Student: The target is frataxin from Hexamita inflata: MNSHVCKCEPFTAIADKCLEEVTKYIDKKLPDAETKESHGVFAFKTDAGEFVLNRQVPEKQMWLSSPVSGPSHFDYVQNRFYEKNKKIGLSELLEKEIDQILKQ

The starting minibinder, 92 residues long, is: SSEVKREAKRMLLRFLRRAKNEYIAEYLVFIYVLVSMDFGVSKRTLMEQIEDAISGIERYAKRNGEDSEEVREALEVLRRILEELREEIRRQ

The predicted pose of the binder on its target:
Amino acid sequence: MNSHVCKCEPFTAIADKCLEEVTKYIDKKLPDAETKESHGVFAFKTDAGEFVLNRQVPEKQMWLSSPVSGPSHFDYVQNRFYEKNKKIGLSELLEKEIDQILKQ
Amino acid sequence: SSEVKREAKRMLLRFLRRAKNEYIAEYLVFIYVLVSMDFGVSKRTLMEQIEDAISGIERYAKRNGEDSEEVREALEVLRRILEELREEIRRQ
């Protein structure tokens, strides 16, 4: 009755949903990786180093620290998080880098 | 080290307890989470994120024409933590 997801949903809710999706993806792809979730932050360790993904509410962005590509800052556009300078989506970047790490 | 992280937590909490601007505070909350979470975030990652947070606060202040005591204090806290991390590396 009152669980409508409004398209004017605050950024925090959109970002937290993104964090949840990434967590599920990493749990599936890297089931043995050390991970931690806390207060809008998701961190996980790989053979290449540690990744940290967080919501950055003042900027309305998702921020990723990657041991492969360094820092990335993603805007929410067209129902996805996108890094305009690198011309890559958050999901696309993670899939690409995790696949590379898994190949060695 | 764990001593730098303990000092960082203390400084961050002191600021956050008094914080009135939720946007400024959010940058420091993130750093507080990194130093507090039981994960073992590396010095490289922590320093990188502190530098990003400093840049974020500076952008916020410029965008809003804000030169408040809260902005200056937030930056001072982050810069002190960054300096302590740098000093720890030099003592290697």
């Amino acid at each position: 009755m009152n669980s409508h997801v409004c398209k004017c949903e605050p950024f925090t809710a959109i970002a937290d949903k993104c964090l949840e999706e990434v967590t599920k993806y990493i749990d599936k792809k890297l089931p043995d990786a050390e991970t931690k979730e806390s207060h809008g932050v998701f961190a996980f360790k790989t053979d290449a180093g540690e990744f940290v993904l967080n919501r950055q509410v003042p900027e309305k962005q998702m921020w990723l620290s990657s041991p492969v590509s360094g820092p990335s800052h993603f805007d929410y556009v067209q129902n996805r998080f996108y890094e305009k300078n690198k011309k890559i989506g958050l999901s696309e970047l993670l899939e690409k880098e995790i696949d590379q790490i898994l190949k060695q | 080290s764990s001593e730098v992280k303990r000092e960082a937590k203390r400084m961050l909490l002191r600021f956050l307890r008094r914080a009135k601007n939720e946007y400024i505070a959010e940058y420091l909350v993130f750093i507080y989470v990194l130093v507090s979470m039981d994960f073992g975030v590396s010095k490289r990652t922590l320093m990188e994120q502190i530098e990003d947070a400093i840049s974020g606060i500076e952008r916020y202040a410029k965008r809003n024409g804000e030169d408040s005591e809260e902005v200056r204090e937030a930056l001072e806290v982050l810069r002190r933590i960054l300096e302590e991390l740098r000093e720890e590396i030099r003592r290697q």

Where does it sit?

Tutor: Two binder helices and their connecting loop cover a face of target strands and a short helix carrying Pro58 and Glu59. Every structure and outcome here is computed, not measured. Each step substitutes binder residues in the parent, the best design so far.

Student: The first step puts tryptophan in place of Phe30, tyrosine in place of Phe39 and tyrosine in place of Arg63. Phe30 rests on target Val41, Val52 and Asn54, Phe39 on target Glu34 to Lys36 and Ala43 to Lys45; Arg63 grazes the short helix. Does predicted binding hold, rise or fall?

Tutor: It falls far, and no reliable pose emerges. The larger rings may not fit, but the cause is unresolved.

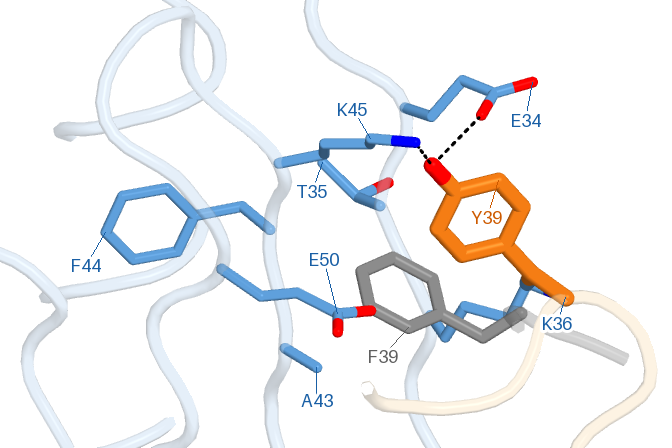
Tyrosine (orange) in place of Phe39 (gray), with target residues including Lys36, Ala43 and Lys45 in blue. In every panel, a dashed line is a polar contact in that particular model; some don't hold up in repeat predictions, and the text doesn't count them.

Student: Take serine in place of Val41, which brushes target Glu50, with tyrosine in place of Arg63 again. Can that out-bind the parent?

Tutor: No, it is predicted to fall far short. The binder shifts, Ser41 grazes target Ser65, and Tyr63 finds no lasting partner. Perhaps the loop needs a nonpolar side chain at 41.

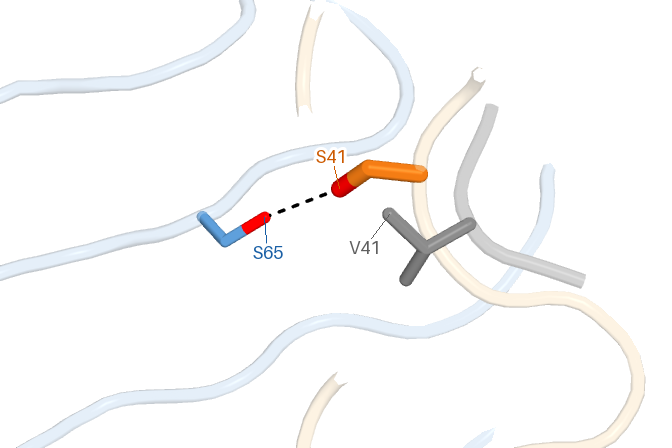
Serine in place of Val41 near target Ser65, with the old binder laid onto the new pose.

Student: Next come glutamate in place of Tyr23, lysine in place of Tyr27 and methionine in place of Asp52. Both tyrosines touch target Pro58, Tyr27 also hydrogen-bonding to Glu59; Asp52 meets target Trp63 and His73. Is binding damaged?

Tutor: It is; predicted binding suffers. Met52 covers target Trp63, Pro71 and His73. Lys27 pairs with target Glu59, but binder Arg59 loses that salt bridge and Glu23 brings like charge nearby. Losing Tyr27's broad ring may also cost.

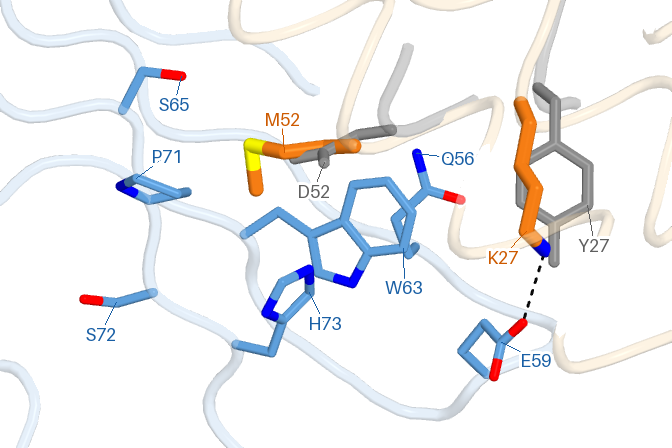
Methionine in place of Asp52 and lysine in place of Tyr27, with target Glu59, Trp63 and His73.

Student: Would isoleucine in place of Val41, beside target Glu50, and glutamate in place of Asp52, hydrogen-bonded to target His73, give a better binder?

Tutor: Yes, a better one by prediction, and the new parent. Glu52 keeps that bond and reaches target Pro71, while Ile41 brushes target Ala43, Glu50 and Val52. Extra reach at either position could explain it.

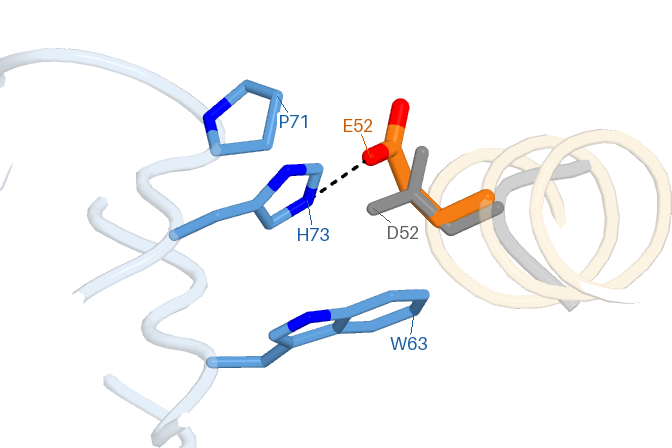
Glutamate in place of Asp52, with target Trp63, Pro71 and His73.

Student: With aspartate in place of Tyr23, on target Pro58, and aspartate in place of Glu52, on target Trp63, Pro71 and His73, is binding tighter?

Tutor: No, about as tight in the model, so the parent stays. Asp23 still touches Pro58, and Asp52 gives up only Pro71. Neither Tyr23's ring nor Glu52's length seems essential.

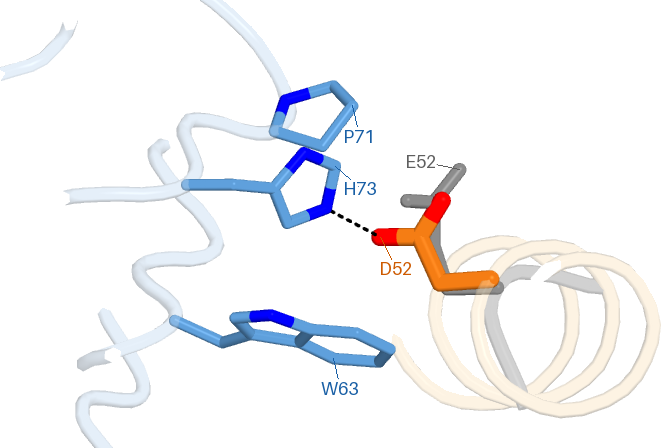
Aspartate in place of Glu52, with target Trp63, Pro71 and His73.

Student: Now isoleucine in place of Val33, methionine in place of Phe39 and methionine in place of Glu48. Val33 touches target Ser38, His39 and Val41, Phe39 spans the strands, and Glu48 hydrogen-bonds to target Ser65. How does that compare?

Tutor: Predicted binding falls short. Ile33 loses Ser38, and Met48 trades its bond for packing on target Gly70 and Pro71. Met39 keeps the ring's partners, though a flexible chain may cover them less well.

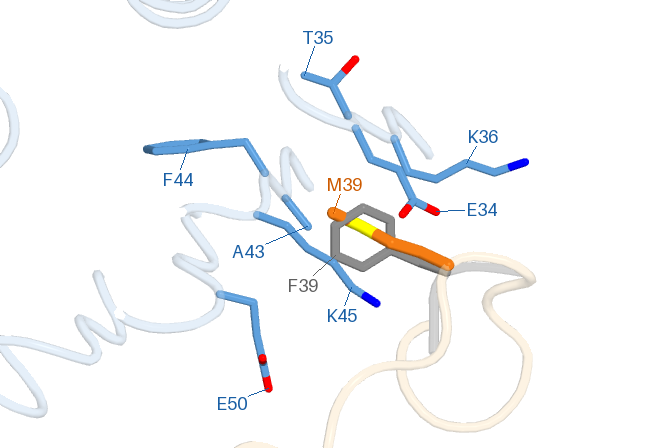
Methionine in place of Phe39, with target Lys36, Ala43 and Lys45.

Student: Consider arginine in place of Phe39, aspartate in place of Gly40 and asparagine in place of Ser42. Phe39 lies on the strands, Gly40 skims target Lys45, and Ser42 hydrogen-bonds to target Glu50. Can this beat the parent?

Tutor: No, it is computed to be far weaker, in a different pose. Arg39 moves to target Ala48 and the other two lose steady contact, suggesting the original loop anchors the binder.

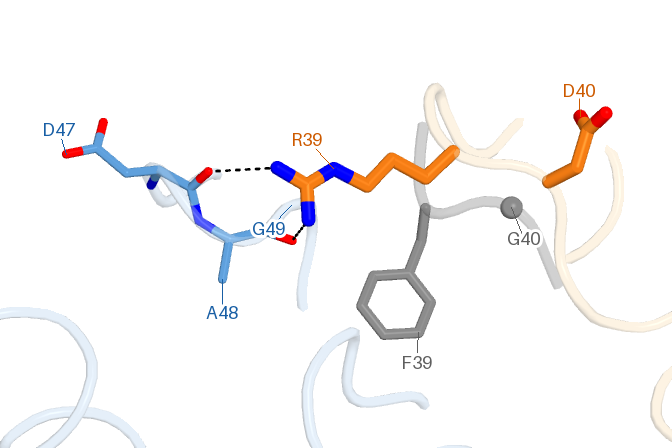
Arginine in place of Phe39 and aspartate in place of Gly40 near target Ala48, with the old binder laid onto the new pose.

Student: Another step has threonine in place of Asp38, barely on target Lys36, leucine in place of strand-covering Phe39, and aspartate in place of Glu52, by target His73. Does binding suffer?

Tutor: It does, severely, in the prediction. Thr38 hydrogen-bonds to Lys36, but Leu39 keeps only target Glu34, Ala43 and Lys45. Since Asp52 seemed tolerable earlier, I suspect the lost ring.

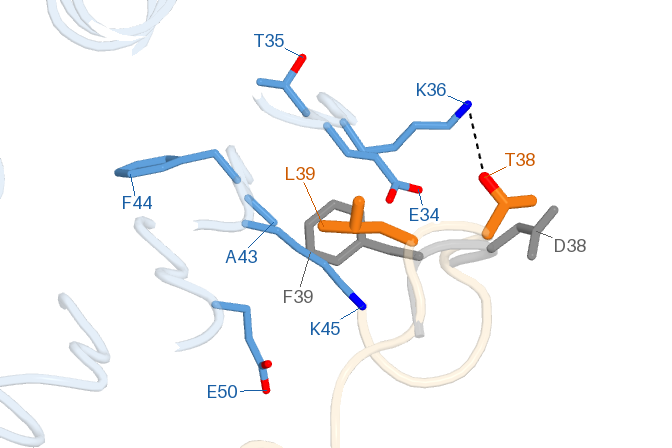
Leucine in place of Phe39 and threonine in place of Asp38, with target Lys36, Ala43 and Lys45.

Student: Met37 and, faintly, Asp38 touch target Lys36; Ser42 holds target Glu50. Would isoleucine in place of Met37, glutamate in place of Asp38 and asparagine in place of Ser42 be worth ordering?

Tutor: No, expect a far worse binder. Ile37 stays on Lys36, Glu38 touches nothing steadily, and Asn42 keeps a bond to Glu50 but loses the backbone one. Phe39 also leaves Lys36, so the loop probably sits less snugly.

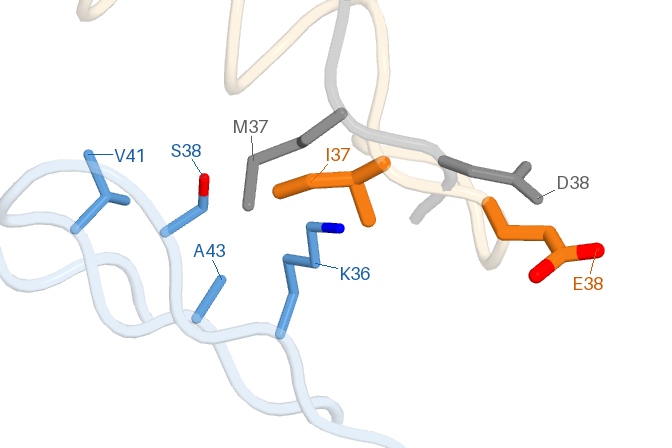
Isoleucine in place of Met37 and glutamate in place of Asp38, with target Lys36, Ser38 and Val41.

Student: Try aspartate in place of Phe30, valine in place of Ile41 and glycine in place of Arg63. Phe30 covers target Val41, Val52 and Asn54, Ile41 grazes the strands, and Arg63 now pairs with target Glu59. Is binding tighter?

Tutor: No, far less tight as modelled. Asp30 hydrogen-bonds to target Gln56, binder Val41 makes only faint contact, and the salt bridge goes. A small acid likely covers valines poorly.

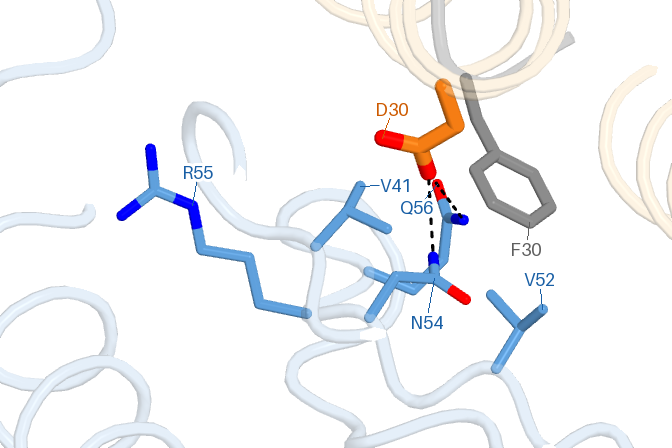
Aspartate in place of Phe30, with target Val41, Val52, Asn54 and Gln56.

Student: What of phenylalanine in place of Glu26, glutamine in place of Met37 and arginine in place of Glu48? The originals touch target Pro58, Lys36, and Ser65 with Pro71, respectively. Does binding hold, rise or fall?

Tutor: The prediction falls steeply. Phe26 spreads onto target Arg55 and Val57, and Gln37 hydrogen-bonds to target Lys36, Ser38 and His39. But Arg48 loses contact and Val33 slips off target Ser38 and Val41, which may outweigh those gains.

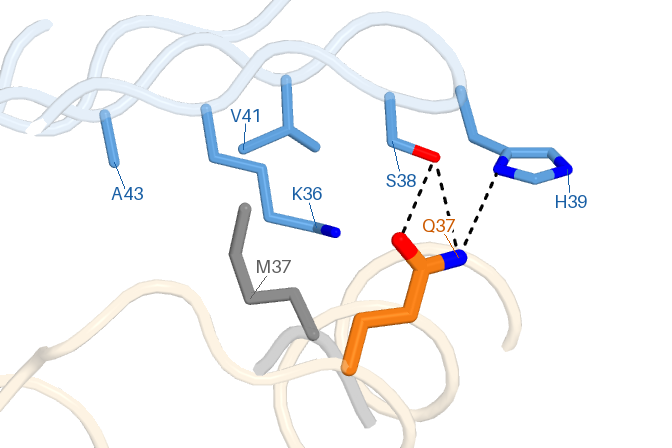
Glutamine in place of Met37, with target Lys36, Ser38 and His39.

Student: Take leucine in place of Val29, valine in place of Leu34 and proline in place of Gly40. Val29 has no steady partner, Leu34 grazes target Val41 and Val52, and Gly40 target Lys45 and Glu50. Can this out-bind the parent?

Tutor: Yes, it is predicted to, and becomes the parent. Leu29 and Val34 contribute little contact, while Pro40 meets target Glu34 and Tyr27 reaches target Trp63. Phe39 loses its backbone bond to Lys45. Proline may stiffen the loop, though its share isn't isolated.

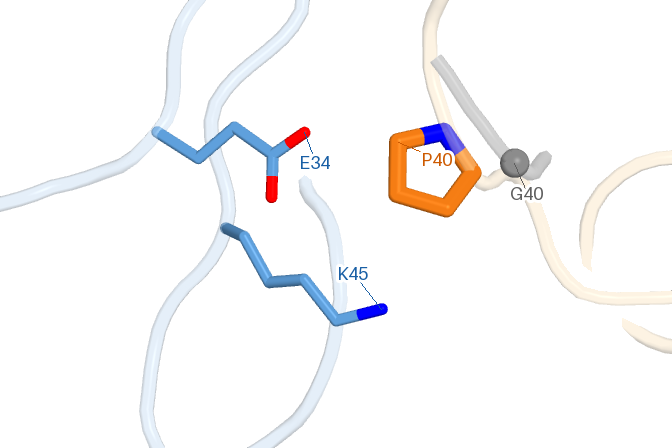
Proline in place of Gly40, with target Glu34 and Lys45.

Student: Next are methionine in place of Phe39, on the strands, serine in place of Glu52, on target Trp63, Pro71 and His73, and isoleucine in place of Ala53, grazing Trp63. Is binding harmed?

Tutor: Badly, the model says. Met39 retains only target Ala43, and Ser52 only Trp63. Ile53 settles against Trp63, apparently too little compensation.

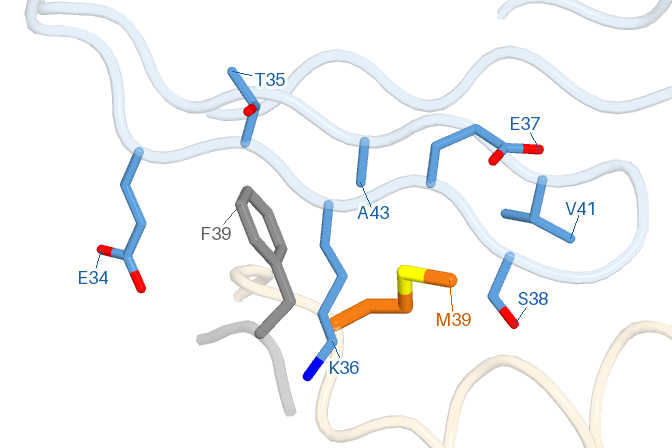
Methionine in place of Phe39, with target Glu34, Lys36 and Ala43.

Student: Would glycine in place of Ser42, bonded to target Glu50, and leucine in place of Glu52, bonded to target His73, give a better binder?

Tutor: No, a far worse one by prediction. Gly42 scarcely meets Glu50, and Leu52 lies on target Trp63 and Pro71 without engaging His73. Either loss could matter.

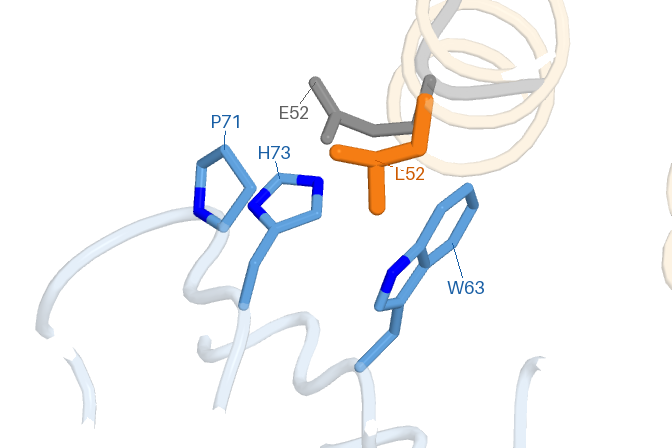
Leucine in place of Glu52, with target Trp63, Pro71 and His73.

Student: Suppose tyrosine in place of Glu26, on target Pro58, serine in place of Thr45, bonded to target Glu50, and alanine in place of Glu52, spanning target Trp63, Pro71 and His73. Is binding tighter?

Tutor: No, computed binding is far looser. Tyr26 gains hydrogen bonds to target Arg55, but Ser45 loses its bond and Ala52 keeps only Trp63. Glu50 and His73 seem the more valuable partners.

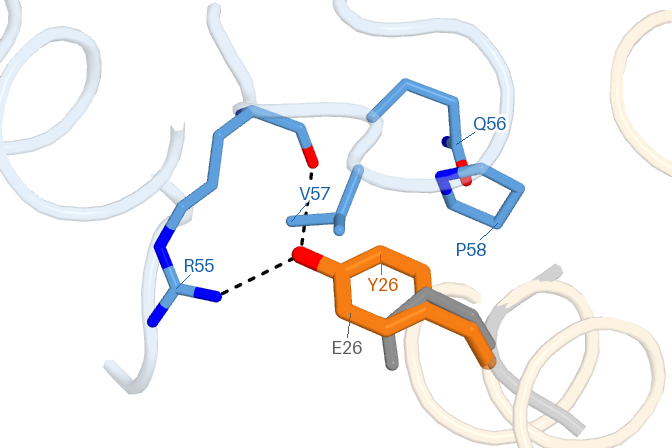
Tyrosine in place of Glu26, with target Arg55 through Pro58.

Student: Now methionine in place of each of Glu48, Gln49 and Glu52. Glu48 hydrogen-bonds to target Ser65, Gln49 touches target Val52, and Glu52 bonds to target His73. How does that compare with the parent?

Tutor: It exceeds it in predicted binding and is carried forward. Met48 lies on target Ser65, Gly70 and Pro71, Met49 on Val52, and Met52 on Trp63, Pro71 and His73. Together they plausibly form a continuous nonpolar surface. Met48 and Met52 each appeared in weaker designs, so accompanying substitutions evidently matter.

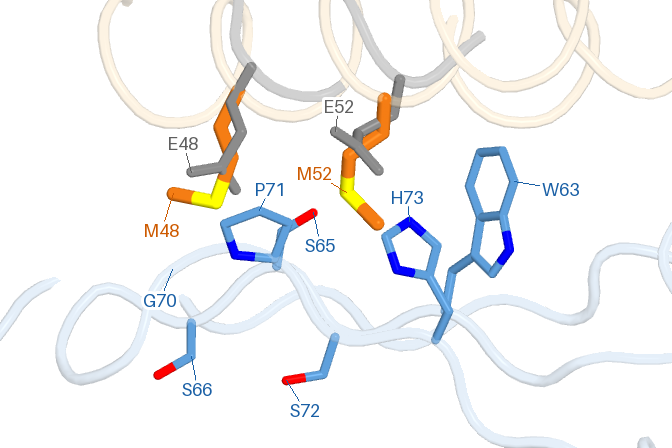
Methionine in place of Glu52 and of Glu48, with target Trp63, Ser65, Pro71 and His73.

Student: Which design is best overall?

Tutor: That last one, predicted to bind far better than the start. It carries Leu29, Val34, Pro40, Ile41, Met48, Met49 and Met52: SSEVKREAKRMLLRFLRRAKNEYIAEYLLFIYVVVSMDFPISKRTLMMMIEMAISGIERYAKRNGEDSEEVREALEVLRRILEELREEIRRQ

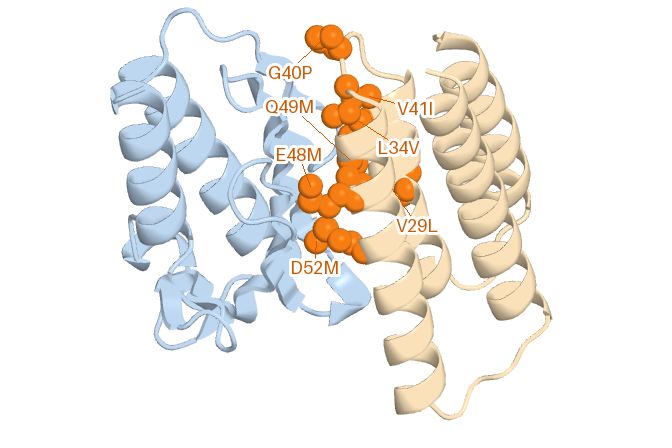
The final complex, target pale blue and binder pale orange, with side chains differing from the start as orange spheres.

Student: What does this target want?

Tutor: The predictions favor phenylalanine at binder positions 30 and 39 against the strands, Pro40 and Ile41 in the loop, and the hydroxyls of Ser42 and Thr45 for target Glu50. They favor methionines at 48, 49 and 52, with 52 reaching target His73, and Tyr27, Arg59 and Arg63 around target Glu59. They discourage replacing either phenylalanine or Ser42, and trimming 52 to serine or alanine, though these lessons all come from combined substitutions.